Shaping an antibody Fv against a Spiroplasma tRNA deaminase

A protein surface that mixes charged, polar and oily groups poses a chemical problem: a binder must cover the oily parts without stranding a charge or a hydrogen-bonding group away from water. Here that surface belongs to tRNA(adenine(34)) deaminase from an unclassified Spiroplasma.

Target sequence: MDYFKELYNLLDNCDKSQDIPVSALLVNSNSEIVAKSYNTRKLNNNISEHAEINVINELISNISYQNLSEYTLYTTLKPCTMCTGAIEQVKIRKVFYYVENKFNTYESPNIEYIHLRNEKNIDLYVKKLQNCFKKLR

Starting Fv: VH: QVQLVQSGAEVKKPGASVKVSCKASGYTFGAHAISWVRQAPGQGLEWMGWIIDQYVLTNYAQKLQGRVTMTTDTSTSTAYMELRSLRSDDTAVYYCARAGKKRGFRLDLWGRGTLVTVSS VL: DIQMTQSPSSVSASVGDRVTITCRASQGIDDYLAWYQQKPGKAPKLLIYAADNLQSGVPSRFSGSGSGTDFTLTISSLQPEDFATYYCQQLDDMPFTFGGGTKVEIK

Here is the predicted structure of the unmutated complex.
Amino acid sequence: MDYFKELYNLLDNCDKSQDIPVSALLVNSNSEIVAKSYNTRKLNNNISEHAEINVINELISNISYQNLSEYTLYTTLKPCTMCTGAIEQVKIRKVFYYVENKFNTYESPNIEYIHLRNEKNIDLYVKKLQNCFKKLR
Amino acid sequence: QVQLVQSGAEVKKPGASVKVSCKASGYTFGAHAISWVRQAPGQGLEWMGWIIDQYVLTNYAQKLQGRVTMTTDTSTSTAYMELRSLRSDDTAVYYCARAGKKRGFRLDLWGRGTLVTVSS
Amino acid sequence: DIQMTQSPSSVSASVGDRVTITCRASQGIDDYLAWYQQKPGKAPKLLIYAADNLQSGVPSRFSGSGSGTDFTLTISSLQPEDFATYYCQQLDDMPFTFGGGTKVEIK
Repeated sequence: MDYFKELYNLLDNCDKSQDIPVSALLVNSNSEIVAKSYNTRKLNNNISEHAEINVINELISNISYQNLSEYTLYTTLKPCTMCTGAIEQVKIRKVFYYVENKFNTYESPNIEYIHLRNEKNIDLYVKKLQNCFKKLR
Repeated sequence: QVQLVQSGAEVKKPGASVKVSCKASGYTFGAHAISWVRQAPGQGLEWMGWIIDQYVLTNYAQKLQGRVTMTTDTSTSTAYMELRSLRSDDTAVYYCARAGKKRGFRLDLWGRGTLVTVSS
Repeated sequence: DIQMTQSPSSVSASVGDRVTITCRASQGIDDYLAWYQQKPGKAPKLLIYAADNLQSGVPSRFSGSGSGTDFTLTISSLQPEDFATYYCQQLDDMPFTFGGGTKVEIK
């Protein structure tokens, strides 16, 4: 299962609304992708619609259960403080990410953060991110 | 006052290293990339690379890969460029410049430059 | 690397003249092109971004045009303070390369 390929393929969904390209996956204990989403903050004019919150809400809606401690979050950009709060609330304990974001300074002591340092994947994602910023009016 | 203030001129021997500083003031430092551009005497401009403090990202021109390191100190709003294994053809004025956040990363604010002279 | 070919390398002109400088990219760069002015002993100054947008504080006698591979900087009526070297820079793909420069000199 190539989690980065799935994350990368979602990013184009952010283009129409000029949302910052961020995507997220939830993975179960069998390493299966069970939910996936992307940033829709500008699309729906809702400040809480970050990729991480969207994917959490998608899974909760599908399974009608809010304890996600057996699930792992993968995201392209490190979660912000708001999203970290949501992640804690549903008891996700492991978060994988590709690109750092220093403007989100809070790290939860209850979450293990794993920075995926695959250079090829980071380069591909960074190009999407920079391309979005390049096009902003 | 929005400005980039660079460290002073340096004279180095071949094989040494130089580290040039670029202190930003008057704007939110980490949100903009800082580019480094050099200009040899009587020559044109050469883009060396950049650093984006917010995302901890660097990209270097391929010809300089392995010899250059760009870093930041967020607490002092300062960017650094270190060039190692200096050669005489590294003699140049080294500029830091802020990349704009919109419409193609144009270099809208420049430091005054730092002359680095490499002579045996 | 995207190569930027700037022409002419120099031009002699008089105050009041119309001056045209061109840049050609080795591949399409859409409108991701900036123009800079540099006077001796000074840092470059941004004039034009995104091919045809005038930077704040730059006189309206400066204008830019083009997209794709061919770009032009025009000074409609040259002033004494415009004698300088002008550079284009592509901002489409790294490394963000500059043209070789055009020196505008007094005739």

Numbering runs sequentially along each chain. Binder residues are marked VH or VL, and unmarked residues are the target's. All structures and binding outcomes are computed estimates, and none has been measured. Each mutant is built from, and compared with, the best design so far, called the working design.

1. Does VH F105W, in CDR-H3, improve binding? The starting Fv has no reliable pose, so the partners of VH F105 are unknown. No, the swap makes predicted binding worse. The mutant has no reliable pose either, so contacts cannot explain the cost of the larger ring.

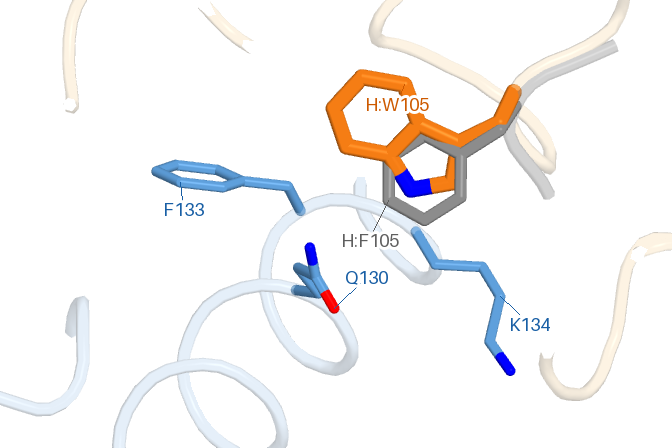
VH F105W near target Q130, F133 and K134, with the old side chain gray, the new one orange and target residues blue. Only one of the repeated predictions is pictured each time, with dashes for its possible hydrogen bonds; the description keeps to bonds found in a majority of the models.

2. How does VH D53N alter the interaction? This CDR-H2 aspartate likewise has no known partner. The modelled interaction is diminished. The pose stays uncertain; the negative charge may be useful, but no contact shows it.

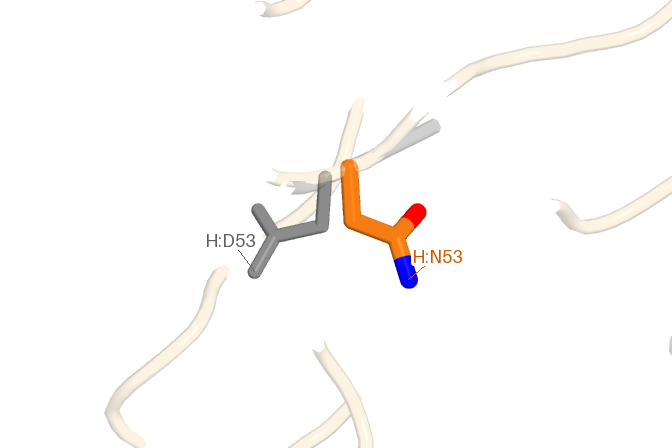
VH D53N, with the old binder laid onto the new pose and no target residue close enough to draw.

3. Would VH K101P bind more tightly or more loosely? The lysine sits in CDR-H3, its contacts undefined. More tightly, by prediction, and this mutant becomes the working design. A credible pose emerges, with VH P101 against F133. Proline may stiffen the loop, and it removes a positive charge near a lysine-rich surface.

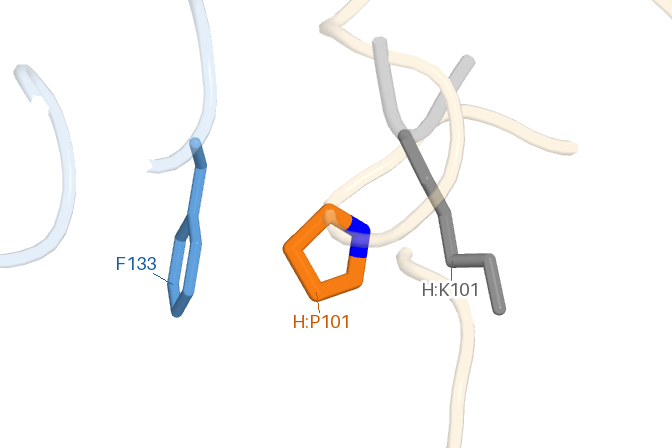
VH K101P beside target F133.

4. Do VH F105L and VL D92Q together improve binding? VH F105 lies against F133 and K134, while VL D92 in CDR-L3 holds K134 by a salt bridge and a backbone hydrogen bond. No, predicted binding is far worse. The pose becomes unreliable. Both swaps plausibly weaken the hold on K134, but their shares cannot be separated.

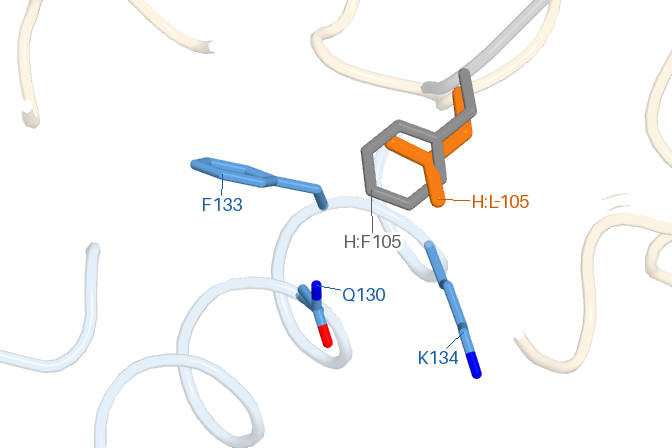
VH F105L with target Q130, F133 and K134.

5. What do VH G30N and VH G104S do to the interaction? The first glycine, in CDR-H1, grazes F103; the second, in CDR-H3, grazes F133, K134 and L136. The computed interaction is greatly diminished. No dependable pose remains. Either position may need glycine's small size or backbone freedom.

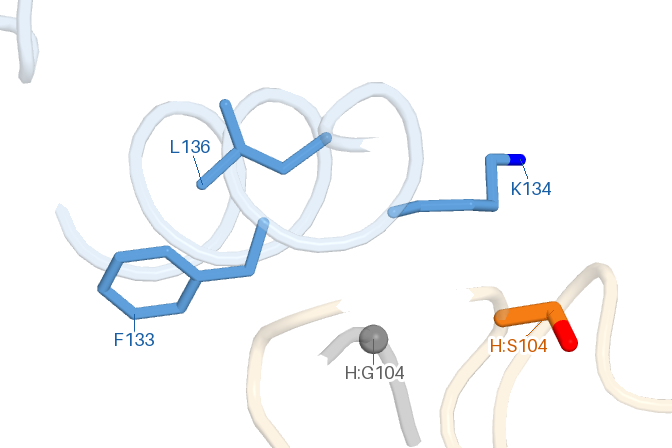
VH G104S with target F133, K134 and L136.

6. Is binding tighter or looser with VH R106E? This CDR-H3 arginine makes slight contact with R137. Looser, the prediction says. Although an acid would seem to suit R137, the pose turns uncertain and the contacts offer no explanation.

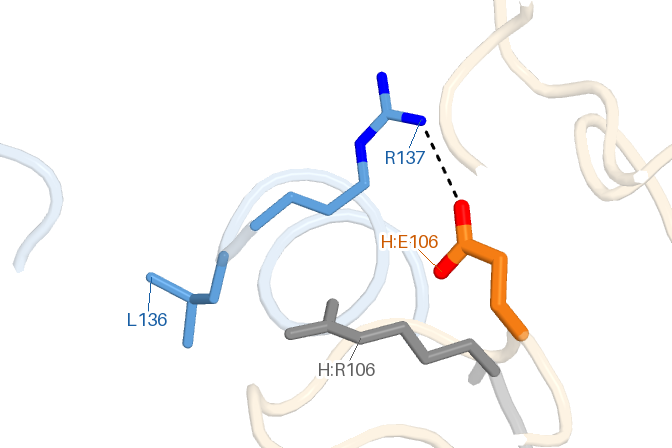
VH R106E near target L136 and R137.

7. Does pairing VH R103G with VH R106E improve binding? The arginines brush L136 and R137, respectively. Yes, predicted binding is far better, and both swaps enter the working design. VH G103 lightly meets F133 and L136, and VH E106 still only brushes R137. VL Y32 settles against R137 and VL M94 against Q130, while VH N59 loses its hydrogen bond to Q130. Since VH R106E alone fares worse, VH R103G makes the difference in this pairing, though it is never tested by itself. Shedding bulk and positive charge may let the loop sit closer.

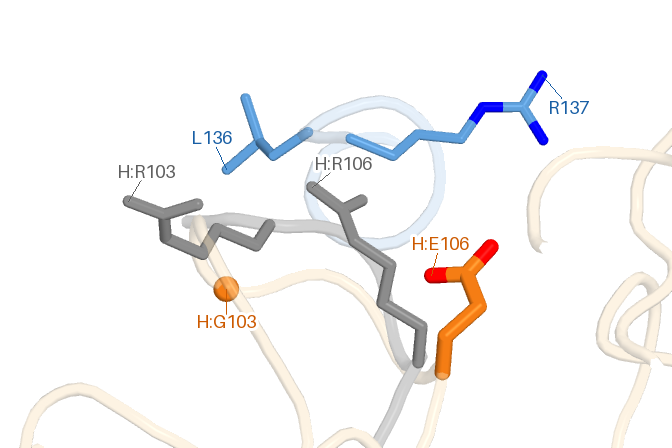
VH R103G and VH R106E with target L136 and R137.

8. How does VL L91D change the interaction? This CDR-L3 leucine just reaches K134. The modelled interaction is much weaker. The pose is no longer trustworthy, perhaps because the leucine supports neighbouring loops in a spot too sheltered for a charge.

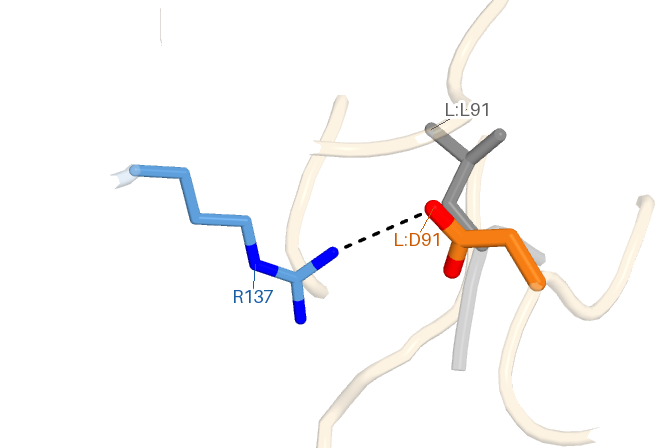
VL L91D near target R137.

9. Would VH Y55N hold the target more tightly or more loosely? The CDR-H2 tyrosine nestles among L77, V99, N101 and F133. Far more loosely, as computed. No reliable pose is found. A small polar amide probably cannot cover this mostly oily patch as the ring does.

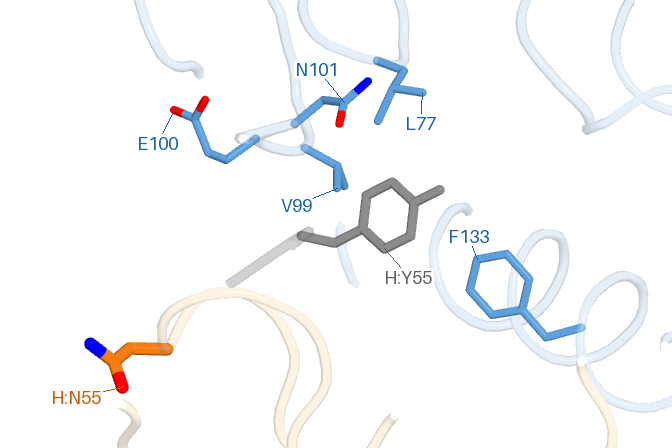
VH Y55N laid onto the earlier design's pose, with target L77, V99, E100, N101 and F133.

10. Do VH D53M and VL L91K improve binding? VH D53 forms a salt bridge with K102, and VL L91 grazes K134. No, they make predicted binding far worse. The pose becomes uncertain. Methionine cannot keep the salt bridge and lysine brings like charge toward K134, so either could be responsible.

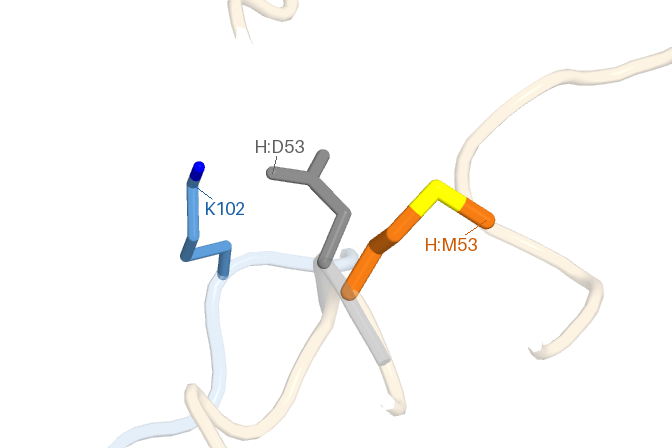
VH D53M laid onto the earlier design's pose, with target K102.

11. What does VH G104F do to the interaction? The glycine now makes a main-chain hydrogen bond with the backbone of L136. The predicted interaction is sharply diminished. The new ring rests on F133 and VH E106 gains a salt bridge with R137, but the backbone bond disappears. VH T28 also leaves F103, and VH I52 and VH Y55 leave F133. A side chain here seems to crowd out better contacts.

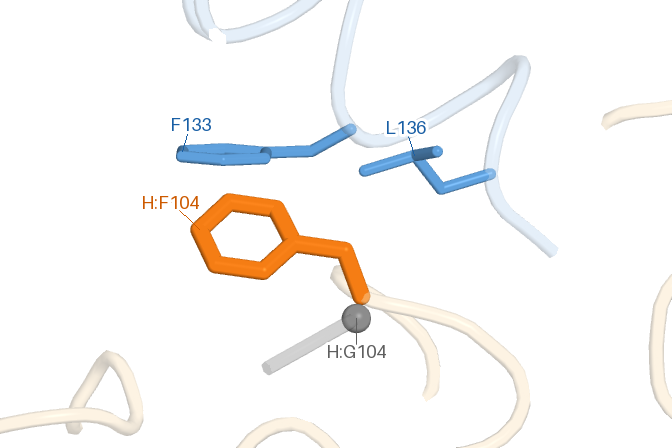
VH G104F with target F133 and L136.

12. Is binding tighter or looser with VH V56L and VL D92W? The CDR-H2 valine rests against E100 and K102; the aspartate grips K134. Much looser, according to the model. The leucine keeps the valine's partners, and VH D53 gains packing against K102. The tryptophan retains the backbone hydrogen bond to K134 but cannot form the salt bridge. That loss is the likelier cause, though neither swap is isolated.

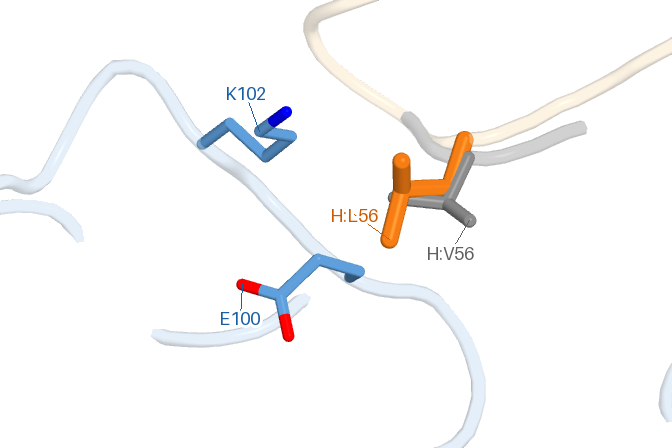
VH V56L with target E100 and K102.

13. Do VH N59Y and VL A50E improve binding? VH N59 in CDR-H2 only skims Q130, and VL A50 in CDR-L2 sits against R137. No, predicted binding is far worse. The model finds no firm pose. Both replacements are larger and either may crowd the interface, even though glutamate complements arginine in charge.

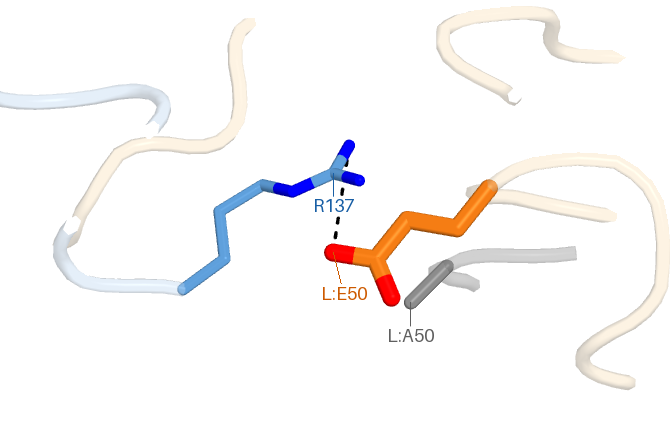
VL A50E beside target R137.

14. How does VL M94T alter the interaction? This CDR-L3 methionine leans on Q130. The computed interaction is greatly enhanced, and the swap joins the working design. Threonine touches Q130 only lightly, but VH W50 and VH N59 now hydrogen-bond to it, and VH W50 also meets V126. The shorter side chain apparently makes room for better partners.

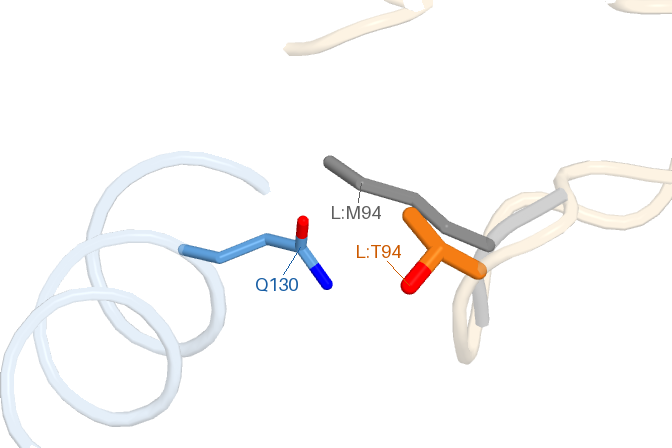
VL M94T beside target Q130.

15. Would VH F105Q bind more tightly or more loosely? The ring now spans Q130, F133 and K134. Far more loosely, by prediction. Glutamine makes no lasting target contact. The hydrogen bonds from VH W50 and VH N59 to Q130 vanish, as does that from VH G104 to L136, suggesting that the ring steadies the surrounding interface.

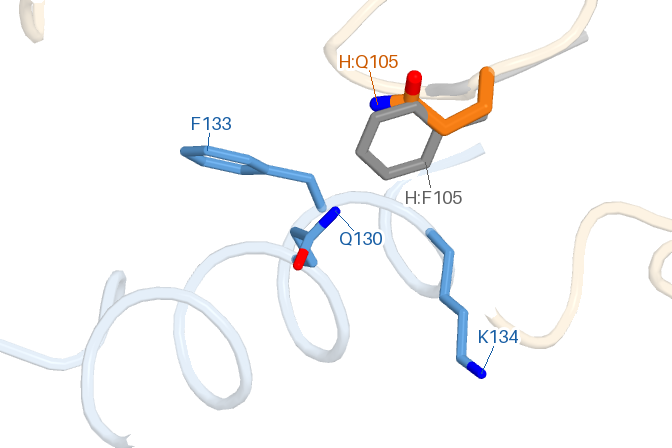
VH F105Q with target Q130, F133 and K134.

16. Does VH V56D improve binding? The valine still lies against E100 and K102. No, the prediction is roughly neutral, and the working design keeps valine. Aspartate stays against E100 but loses contact with K102. The position may be exposed enough for water to accommodate the charge.

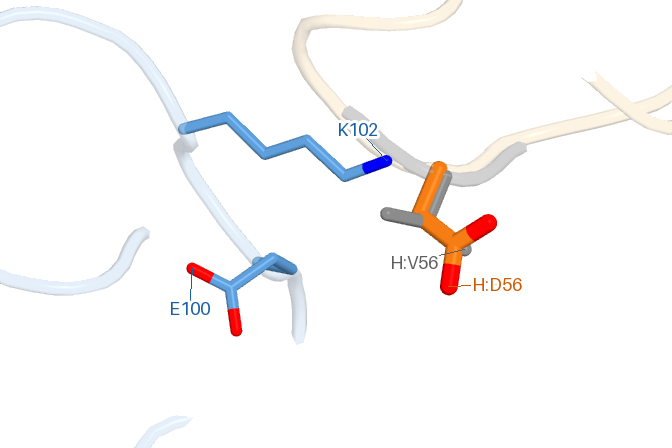
VH V56D with target E100 and K102.

17. What does VL Y32R do to the interaction? This CDR-L1 tyrosine lies along K134, K135 and R137. The modelled interaction is greatly diminished. The pose loses its definition, probably because a positive charge now faces a basic cluster that the neutral ring could rest against.

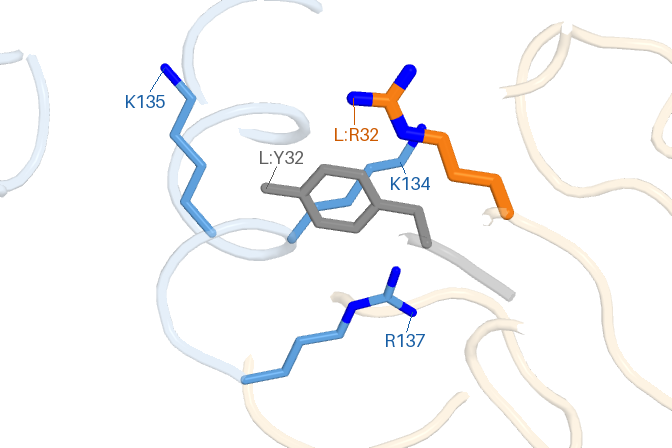
VL Y32R with target K134, K135 and R137.

The best design overall is mutant 14, carrying VH K101P, VH R103G, VH R106E and VL M94T. It has a confidently modelled interface and is predicted to bind far better than the start.

Final Fv: VH: QVQLVQSGAEVKKPGASVKVSCKASGYTFGAHAISWVRQAPGQGLEWMGWIIDQYVLTNYAQKLQGRVTMTTDTSTSTAYMELRSLRSDDTAVYYCARAGPKGGFELDLWGRGTLVTVSS VL: DIQMTQSPSSVSASVGDRVTITCRASQGIDDYLAWYQQKPGKAPKLLIYAADNLQSGVPSRFSGSGSGTDFTLTISSLQPEDFATYYCQQLDDTPFTFGGGTKVEIK

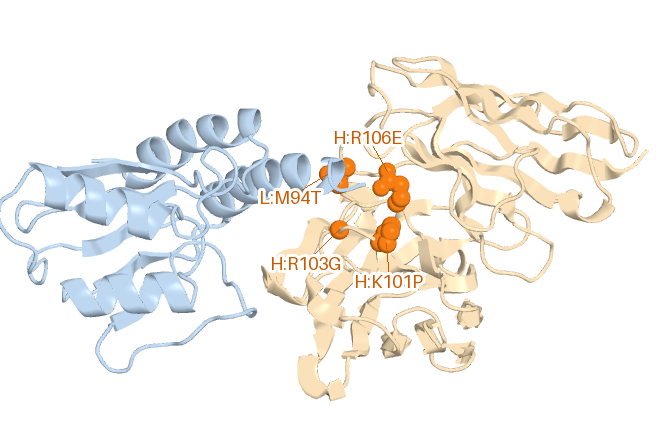
The final complex, with the target pale blue, the binder pale orange and side chains that differ from the start as orange spheres.

The predictions favor aromatic rings at the main anchors: VH Y55 on the patch around L77, V99 and F133, VH F105 across Q130, F133 and K134, and VL Y32 along K134, K135 and R137. Acids meet the target's basic residues, with VH D53 at K102, VL D92 at K134, VL D93 at K127 and VL D31 at R137, although the last two are never varied. Q130 takes hydrogen bonds from VH W50 and VH N59, helped by a short neighbour at VL 94.

In CDR-H3, the models prefer proline at VH 101, glycine at VH 103 alongside glutamate at VH 106, and glycine at VH 104, whose backbone pairs with L136. VH 56 tolerates aspartate as well as valine. The predictions argue against replacing the anchor rings, adding bulk at VH 104, placing a charge at VL 91 or pointing positive side chains at the basic cluster. Nor is an added acid enough to improve predicted binding to this positive surface: it seems to need both room and a well-placed partner.